The target is a cupin type-2 domain-containing protein from Eubacteriales.

Target sequence: MEIVNFLRQPAQIESVHGGEGLCRNCRVLGPESFDTPVRFLYYTVLPSGASFGEHTHGDDNEVYLVLEGSGLYSMNGEAASVEAGDVLINKPFAFHFLKNTGDSEMRVLVFEVYNR

Starting nanobody, numbered sequentially: QVQLVESGGGLVQAGGSLRLSCAASGRLDDNYVVGWFRQAPGKEREIVGAILIAPGGTYYADSVRGRVTISRDYAQNTVYLQMNSLKPEDTAVYYCAAVRVRRILKFTDPEEYDYWGQGTQVTVSS

Predicted structure:
């Protein structure tokens, strides 16, 4: 049995994918915790105005779960306003970007599933 | 209500560069997308690229990727399209357009945009 409380894990203060501002970025679980092709699970806190920089992935899905806050998301040729409770699915090879456009912290869980 | 005015079009030789400007009346808040479109004679209007006014998000169509850059001047409420290494097939009327992001927006689709400029002609000679 493996139990990890992501609210109590240490975080690195860093830029995510060359985005604006510095985020609290916590690698909660790595691939060693999974028997399926889940690469990792991160918990990331974006201060107001911070962003994940525009980037692409390989042959995988990356999922953002917005726990708190609001922002602007884009993937390829689409954009959306996002809020707490939204689940954002980054498709394989898609360019994508996420920014906290609200006045408070945005809290996001991130995991990635690769194709074998 | 937003009004858009393009400028900077003209005649240029192949391999040259042009910078188009899109001046907006009123302030484009962080929830706007500005798209650059072009329409060549006998063709449908197509996306060139877009910028999410919240800084950090740009998109470029494959046909122009690596040759164009979209940027914004917040002080002058203006969006720029820098085009380099121009080719005769880049000849078209270029339009800027704006829309406030709804819940979900396909910003590559010209039908999504609420505000349009009048267009500016770019002619690339061989």
């Amino acid at each position: 049995m493996e139990i990890v409380n992501f609210l109590r894990q240490p975080a690195q203060i860093e830029s995510v994918h060359g985005g604006e501002g510095l985020c609290r970025n916590c690698r909660v679980l790595g691939p060693e915790s999974f028997d399926t092709p889940v690469r990792f699970l991160y918990y990331t806190v974006l201060p107001s105005g911070a962003s994940f920089g525009e980037h692409t992935h390989g042959d995988d899905n990356e999922v953002y779960l917005v726990l708190e806050g609001s922002g602007l998301y884009s993937m390829n040729g689409e954009a959306a306003s996002v809020e707490a409770g939204d689940v954002l699915i980054n498709k394989p090879f898609a360019f994508h970007f996420l920014k906290n456009t609200g006045d408070s912290e945005m809290r996001v869980l991130v995991f990635e599933v690769y194709n074998r | 209500q937003v009004q858009l005015v393009e400028s900077g079009g003209g005649l240029v030789q192949a391999g040259g560069s042009l910078r188009l400007s899109c001046a907006a009346s009123g302030r484009l808040d962080d929830n706007y997308v500005v798209g650059w479109f072009r329409q060549a004679p006998g063709k449908e209007r197509e996306i060139v690229g877009a910028i999410l006014i919240a800084p950090g998000g740009t998109y470029y169509a494959d046909s122009v990727r690596g040759r164009v850059t979209i940027s914004r001047d917040y002080a002058q409420n203006t969006v720029y399209l820098q085009m380099n290494s121009l080719k005769p097939e880049d000849t078209a009327v270029y339009y800027c357009a704006a829309v406030r992001v709804r819940r979900i927006l396909k910003f590559t689709d010209p039908e999504e945009y609420d505000y349009w400029g009048q267009g500016t002609q770019v002619t690339v000679s061989s």

All structures and effects on binding described here come from computer prediction, not measurement.

Will E112Q let the binder engage the target more strongly in the model?

Result: Yes, more strongly. The starting design has no convincing placement on the target, whereas this variant settles into one. Gln112, in the binder's CDR3 loop, makes no consistent target contact, so any benefit of removing the negative charge is presumably indirect. This variant becomes the reference.

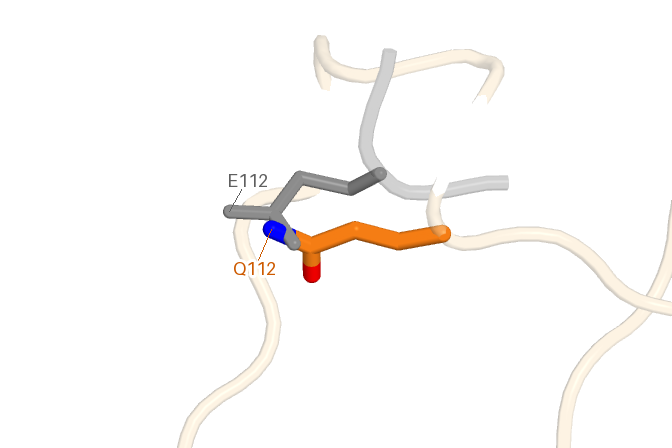
E112Q, with no target residue near enough to draw; close-ups show the old side chain gray, the new one orange and target residues blue. Only one of the repeated predictions is pictured each time, with dashes for its possible hydrogen bonds; a bond that most other predictions lack is treated as absent in the text.

What does G57S, in CDR2, do to predicted binding?

Result: It weakens it. Gly57 only grazes the target's Glu54, yet with serine the binder has no reliable placement. The loop may need glycine's flexibility or small size, and Gly57 stays.

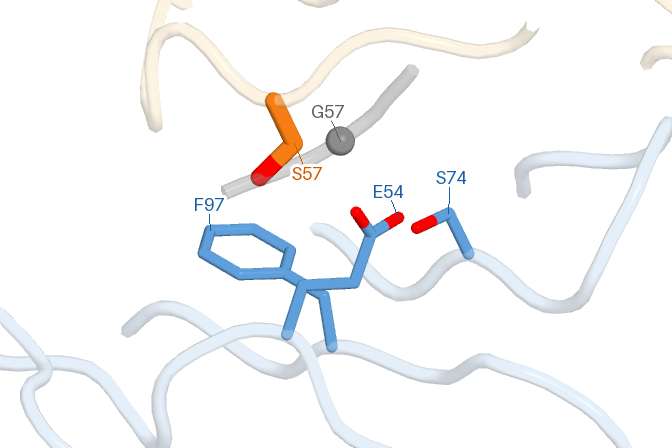
G57S with target Glu54, Ser74 and Phe97.

True or false: L105Y, in CDR3, would cost the binder some predicted binding.

Result: True, a great deal is lost. Leu105 forms a backbone-to-backbone hydrogen bond with the target's Ala79, while the tyrosine variant finds no dependable fit. Tyrosine has the same backbone atoms, so its larger ring may be disturbing the loop's position.

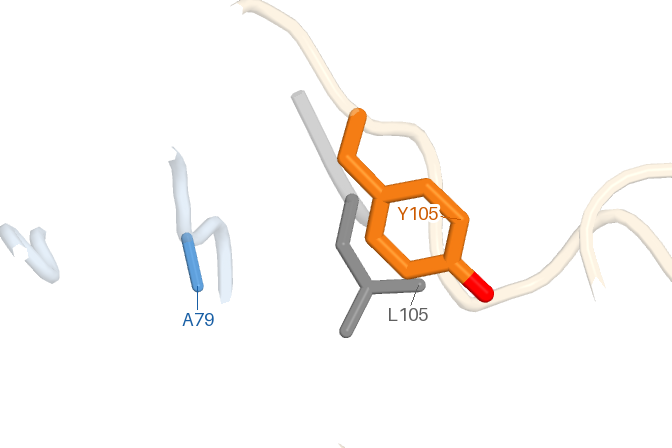
L105Y with target Ala79.

Can L52Y, in CDR2, be regarded as beneficial for modelled engagement of the target?

Result: No, it is highly detrimental. Leu52 rests against the target's Phe97, a natural hydrophobic pairing. With tyrosine the binding arrangement becomes uncertain, suggesting that a longer, rigid side chain with a polar tip fits poorly here.

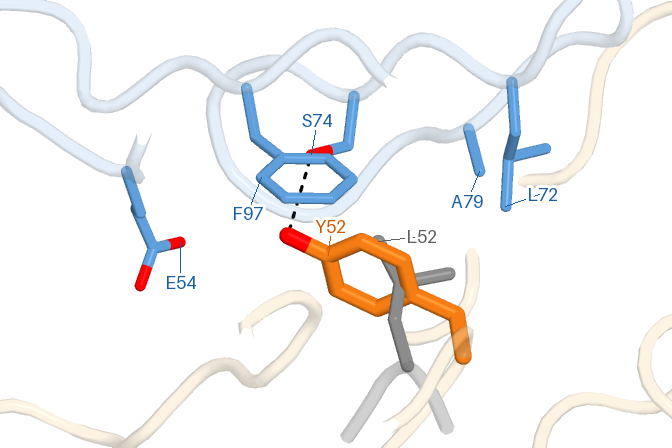
L52Y with target Leu72, Ser74 and Phe97.

Does A54L, in CDR2, compromise predicted recognition of the target?

Result: Yes, severely. The binder's Ala54 also lies against target Phe97, and the leucine variant has no clear placement. Both side chains are hydrophobic, so size is the likely problem. The reference still carries only E112Q.

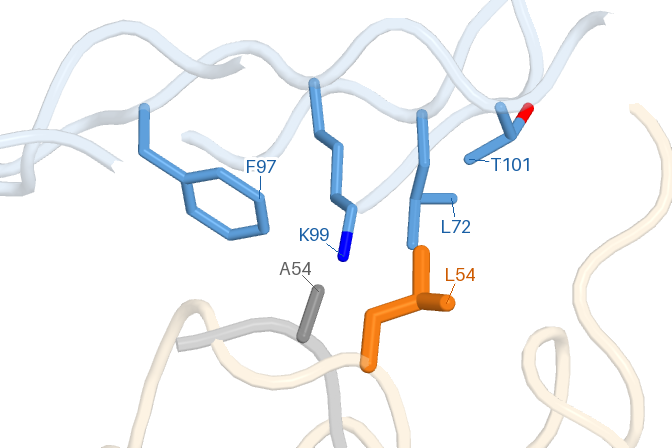
A54L with target Leu72, Phe97, Lys99 and Thr101.

Give a verdict on T58E, in CDR2: tighter, looser or the same predicted binding?

Result: Tighter. Thr58 uses its backbone to hydrogen-bond to the target's Glu54, whereas Glu58 puts a negative charge near that already negative residue. The hydrogen bond from binder Asn31 to target Thr101 also disappears, as does the backbone pairing of binder Arg103 with target Ser81. These contacts do not explain the gain. T58E joins the reference.

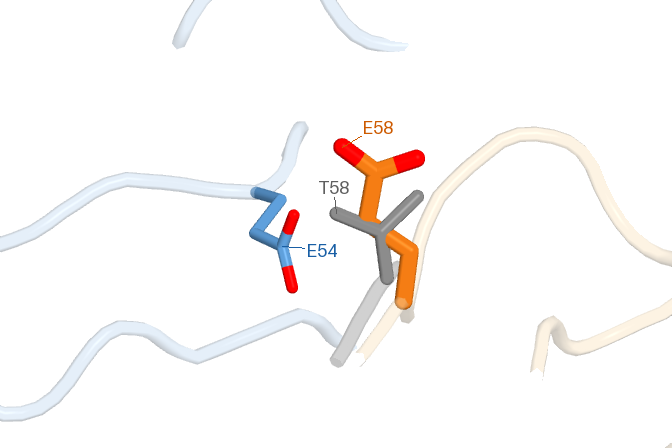
T58E with target Glu54.

Will E58A let the binder engage the target more strongly in the model?

Result: No, about as strongly. Alanine removes the like-charge pairing and just brushes target Glu54. Binder Asn31 regains its bond to Thr101, but Leu52 loses its packing against target Leu72, and Arg102 its backbone pairing with target Ser81. The negative charge appears dispensable, though Glu58 stays in the reference.

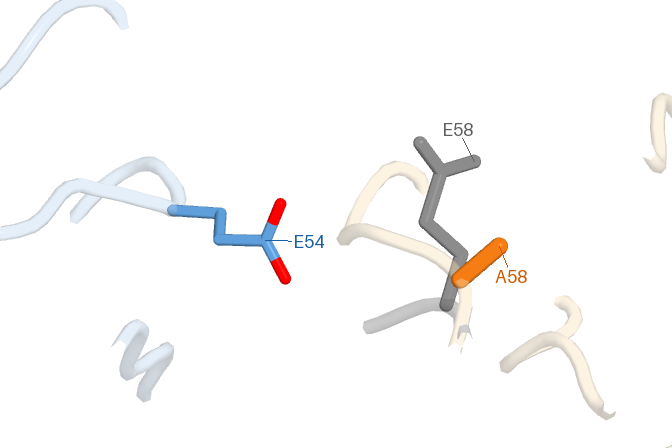
E58A with target Glu54.

What does E58V do to predicted binding?

Result: It weakens it. Like alanine, valine removes the charge and makes only glancing contact with target Glu54. Valine and threonine both branch right next to the backbone, unlike glutamate and alanine, so this CDR2 position may disfavor such branching.

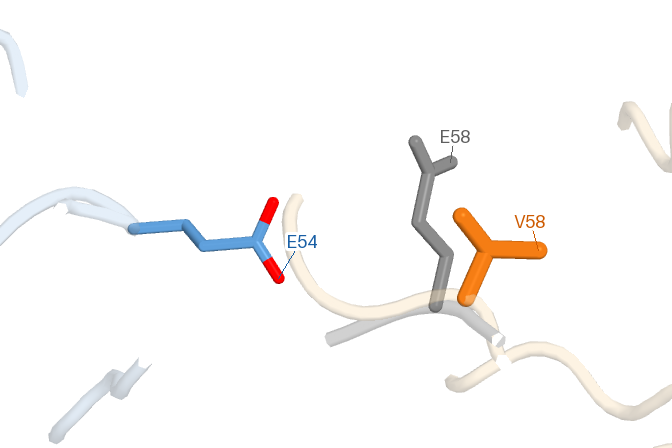
E58V with target Glu54.

True or false: I104Q, in CDR3, would cost the binder some predicted binding.

Result: False; binding is retained. Isoleucine and glutamine both only skim the target's Ala79 and Ala80, which probably explains why a hydrophobic and a polar side chain serve about equally well. The reference keeps Ile104.

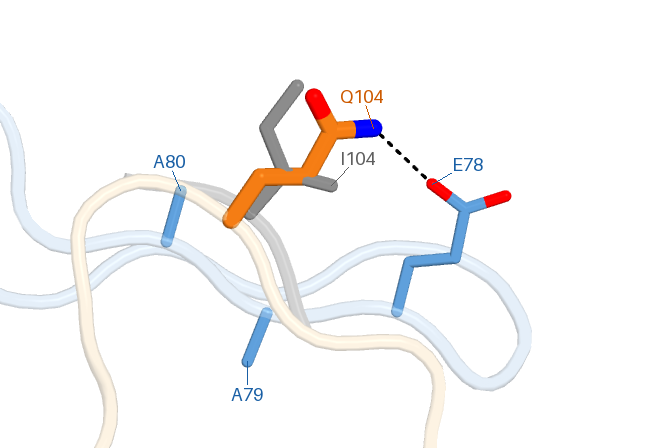
I104Q with target Glu78, Ala79 and Ala80.

Can R103K, in CDR3, be regarded as beneficial for modelled engagement of the target?

Result: No, it is inconsequential. Arg103 forms a salt bridge with target Asp86 and a hydrogen bond to the backbone of Ser81. Lysine makes neither, only lightly touching target Ala79, Ala80 and Ser81, and binder Arg102 loses its backbone pairing with Ser81. Those bonds seem expendable here, perhaps because the positive charge remains. Arg103 stays.

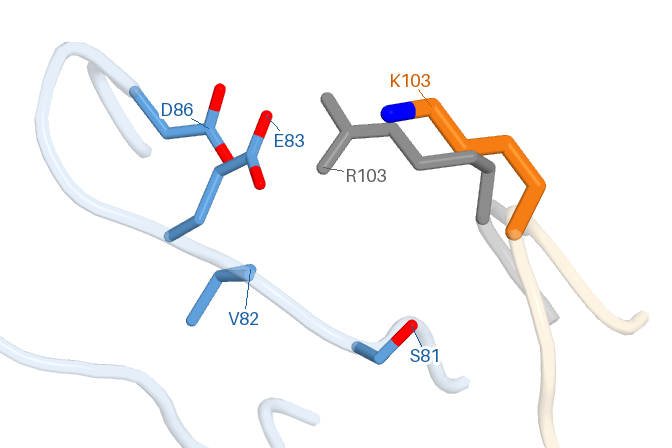
R103K with target Ser81, Val82, Glu83 and Asp86.

Does K106E, in CDR3, compromise predicted recognition of the target?

Result: Yes, severely. Lys106 lies against the target's Glu78, placing a positive side chain beside a negative one. With glutamate the binder no longer has a trustworthy placement, plausibly because attraction has become repulsion. Lys106 is kept.

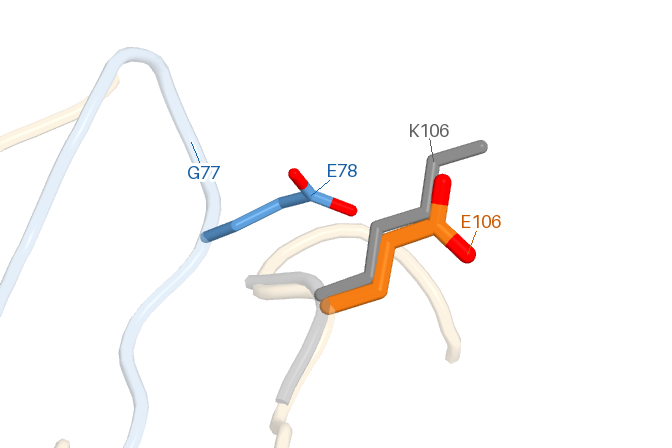
K106E with target Gly77 and Glu78.

Give a verdict on R102P, in CDR3: tighter, looser or the same predicted binding?

Result: Much tighter. Pro102 keeps the hydrogen bonds that the Arg102 backbone makes to target Ser81. Binder Arg103 recovers its own backbone pairing with Ser81, and Asn31 its bond to target Thr101. Proline's ring restricts the backbone and probably holds CDR3 in a shape suited to the target strand. R102P joins E112Q and T58E in the reference.

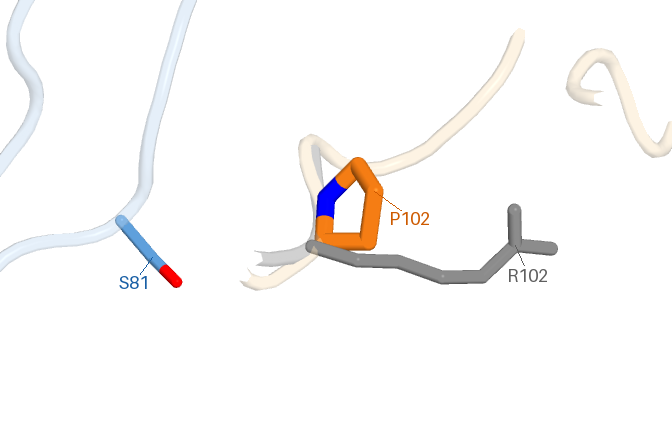
R102P with target Ser81.

Will P55N, in CDR2, let the binder engage the target more strongly in the model?

Result: No, about as strongly. Pro55 sits against target Glu20, while asparagine instead grazes Phe97. The backbone of neighboring Gly56 gains a hydrogen bond to target Ser74, which may offset the lost packing. The reference keeps Pro55.

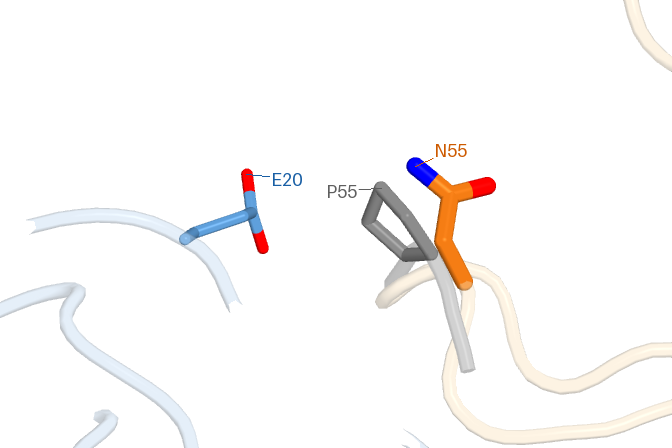
P55N with target Glu20.

What does R103L do to predicted binding?

Result: It weakens it greatly. Leucine preserves the backbone pairing with target Ser81 but loses arginine's additional hydrogen bond there and the salt bridge to Asp86. A new bond from the binder's Gly57 backbone to target Glu54 does not compensate. Since lysine was tolerated in the earlier reference without that salt bridge, a long, positive side chain near this acidic patch may matter more than any one bond.

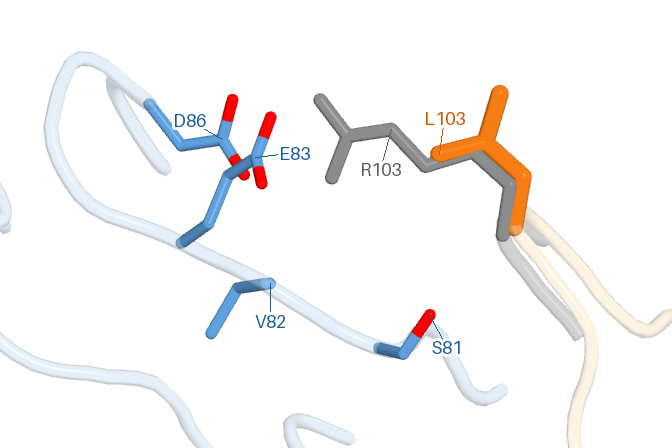
R103L with target Ser81, Val82, Glu83 and Asp86.

True or false: F107L, in CDR3, would cost the binder some predicted binding.

Result: True, binding is weaker. Phe107 pairs its backbone with target Gly77 and spreads over Gly77, Glu78 and Ala79. Leucine keeps the hydrogen bond but no longer packs against Ala79, although binder Leu52 gains contact with target Ser74. The broad aromatic ring probably covers this stretch better.

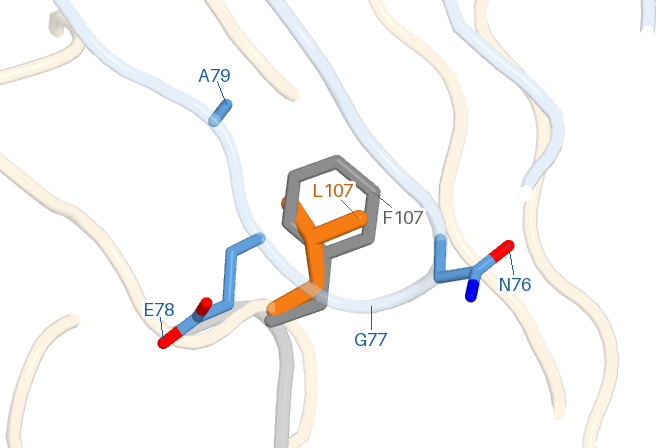
F107L with target Asn76, Gly77, Glu78 and Ala79.

Can P102L be regarded as beneficial for modelled engagement of the target?

Result: No, it is highly detrimental. Leu102 loses proline's hydrogen bonds to target Ser81 and hardly meets that residue. Arginine could make these bonds, so they do not require proline, but its rigidity seems to support them best of the three.

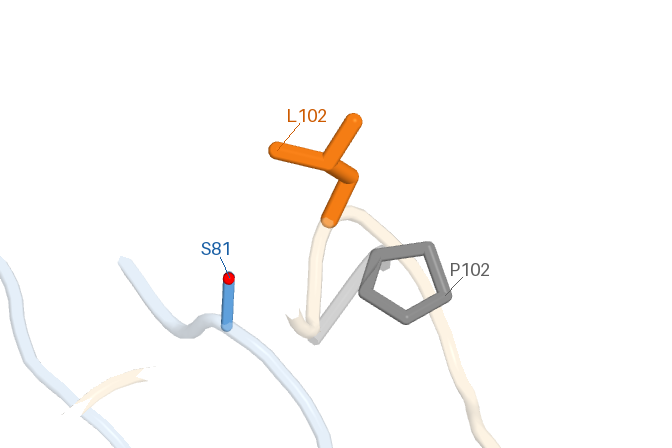
P102L with target Ser81.

The best design overall carries T58E, R102P and E112Q. It has a well-defined predicted interface and is expected to bind far better than the starting nanobody.

Final sequence: QVQLVESGGGLVQAGGSLRLSCAASGRLDDNYVVGWFRQAPGKEREIVGAILIAPGGEYYADSVRGRVTISRDYAQNTVYLQMNSLKPEDTAVYYCAAVRVPRILKFTDPEQYDYWGQGTQVTVSS

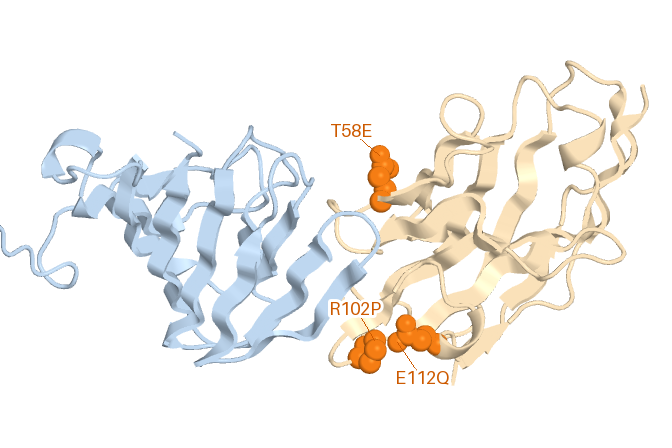
The final complex, with the target pale blue, the binder pale orange and the side chains at 58, 102 and 112 as orange spheres.

The predictions favor a CDR3 that lies along target residues Gly77 to Ser81, with backbone hydrogen bonds from binder Pro102 and Arg103 to Ser81, Leu105 to Ala79, and Phe107 to Gly77. That loop does best with rigid proline at 102, a positive side chain at 103 near target Asp86, leucine at 105, lysine at 106 near target Glu78, and an aromatic ring at 107. Leucine at 102, 103 or 107, tyrosine at 105 and a charge reversal at 106 are all disfavored.

In CDR2, they favor compact hydrophobic side chains, with Leu52 against target Leu72 and Phe97, and Ala54 against Phe97. Avoid enlarging these two, replacing Gly57 with serine, or placing threonine or valine at 58. Positions 55 and 104 tolerate the polar residues tried, and glutamine is preferred to glutamate at 112.

The remaining modelled contacts were not probed by mutation: binder Asp30 forms a salt bridge with target Lys99, Asn31 hydrogen-bonds to Thr101, Tyr59 rests on Gly77, and Val101 nestles against Leu72, Ala79 and Ala80.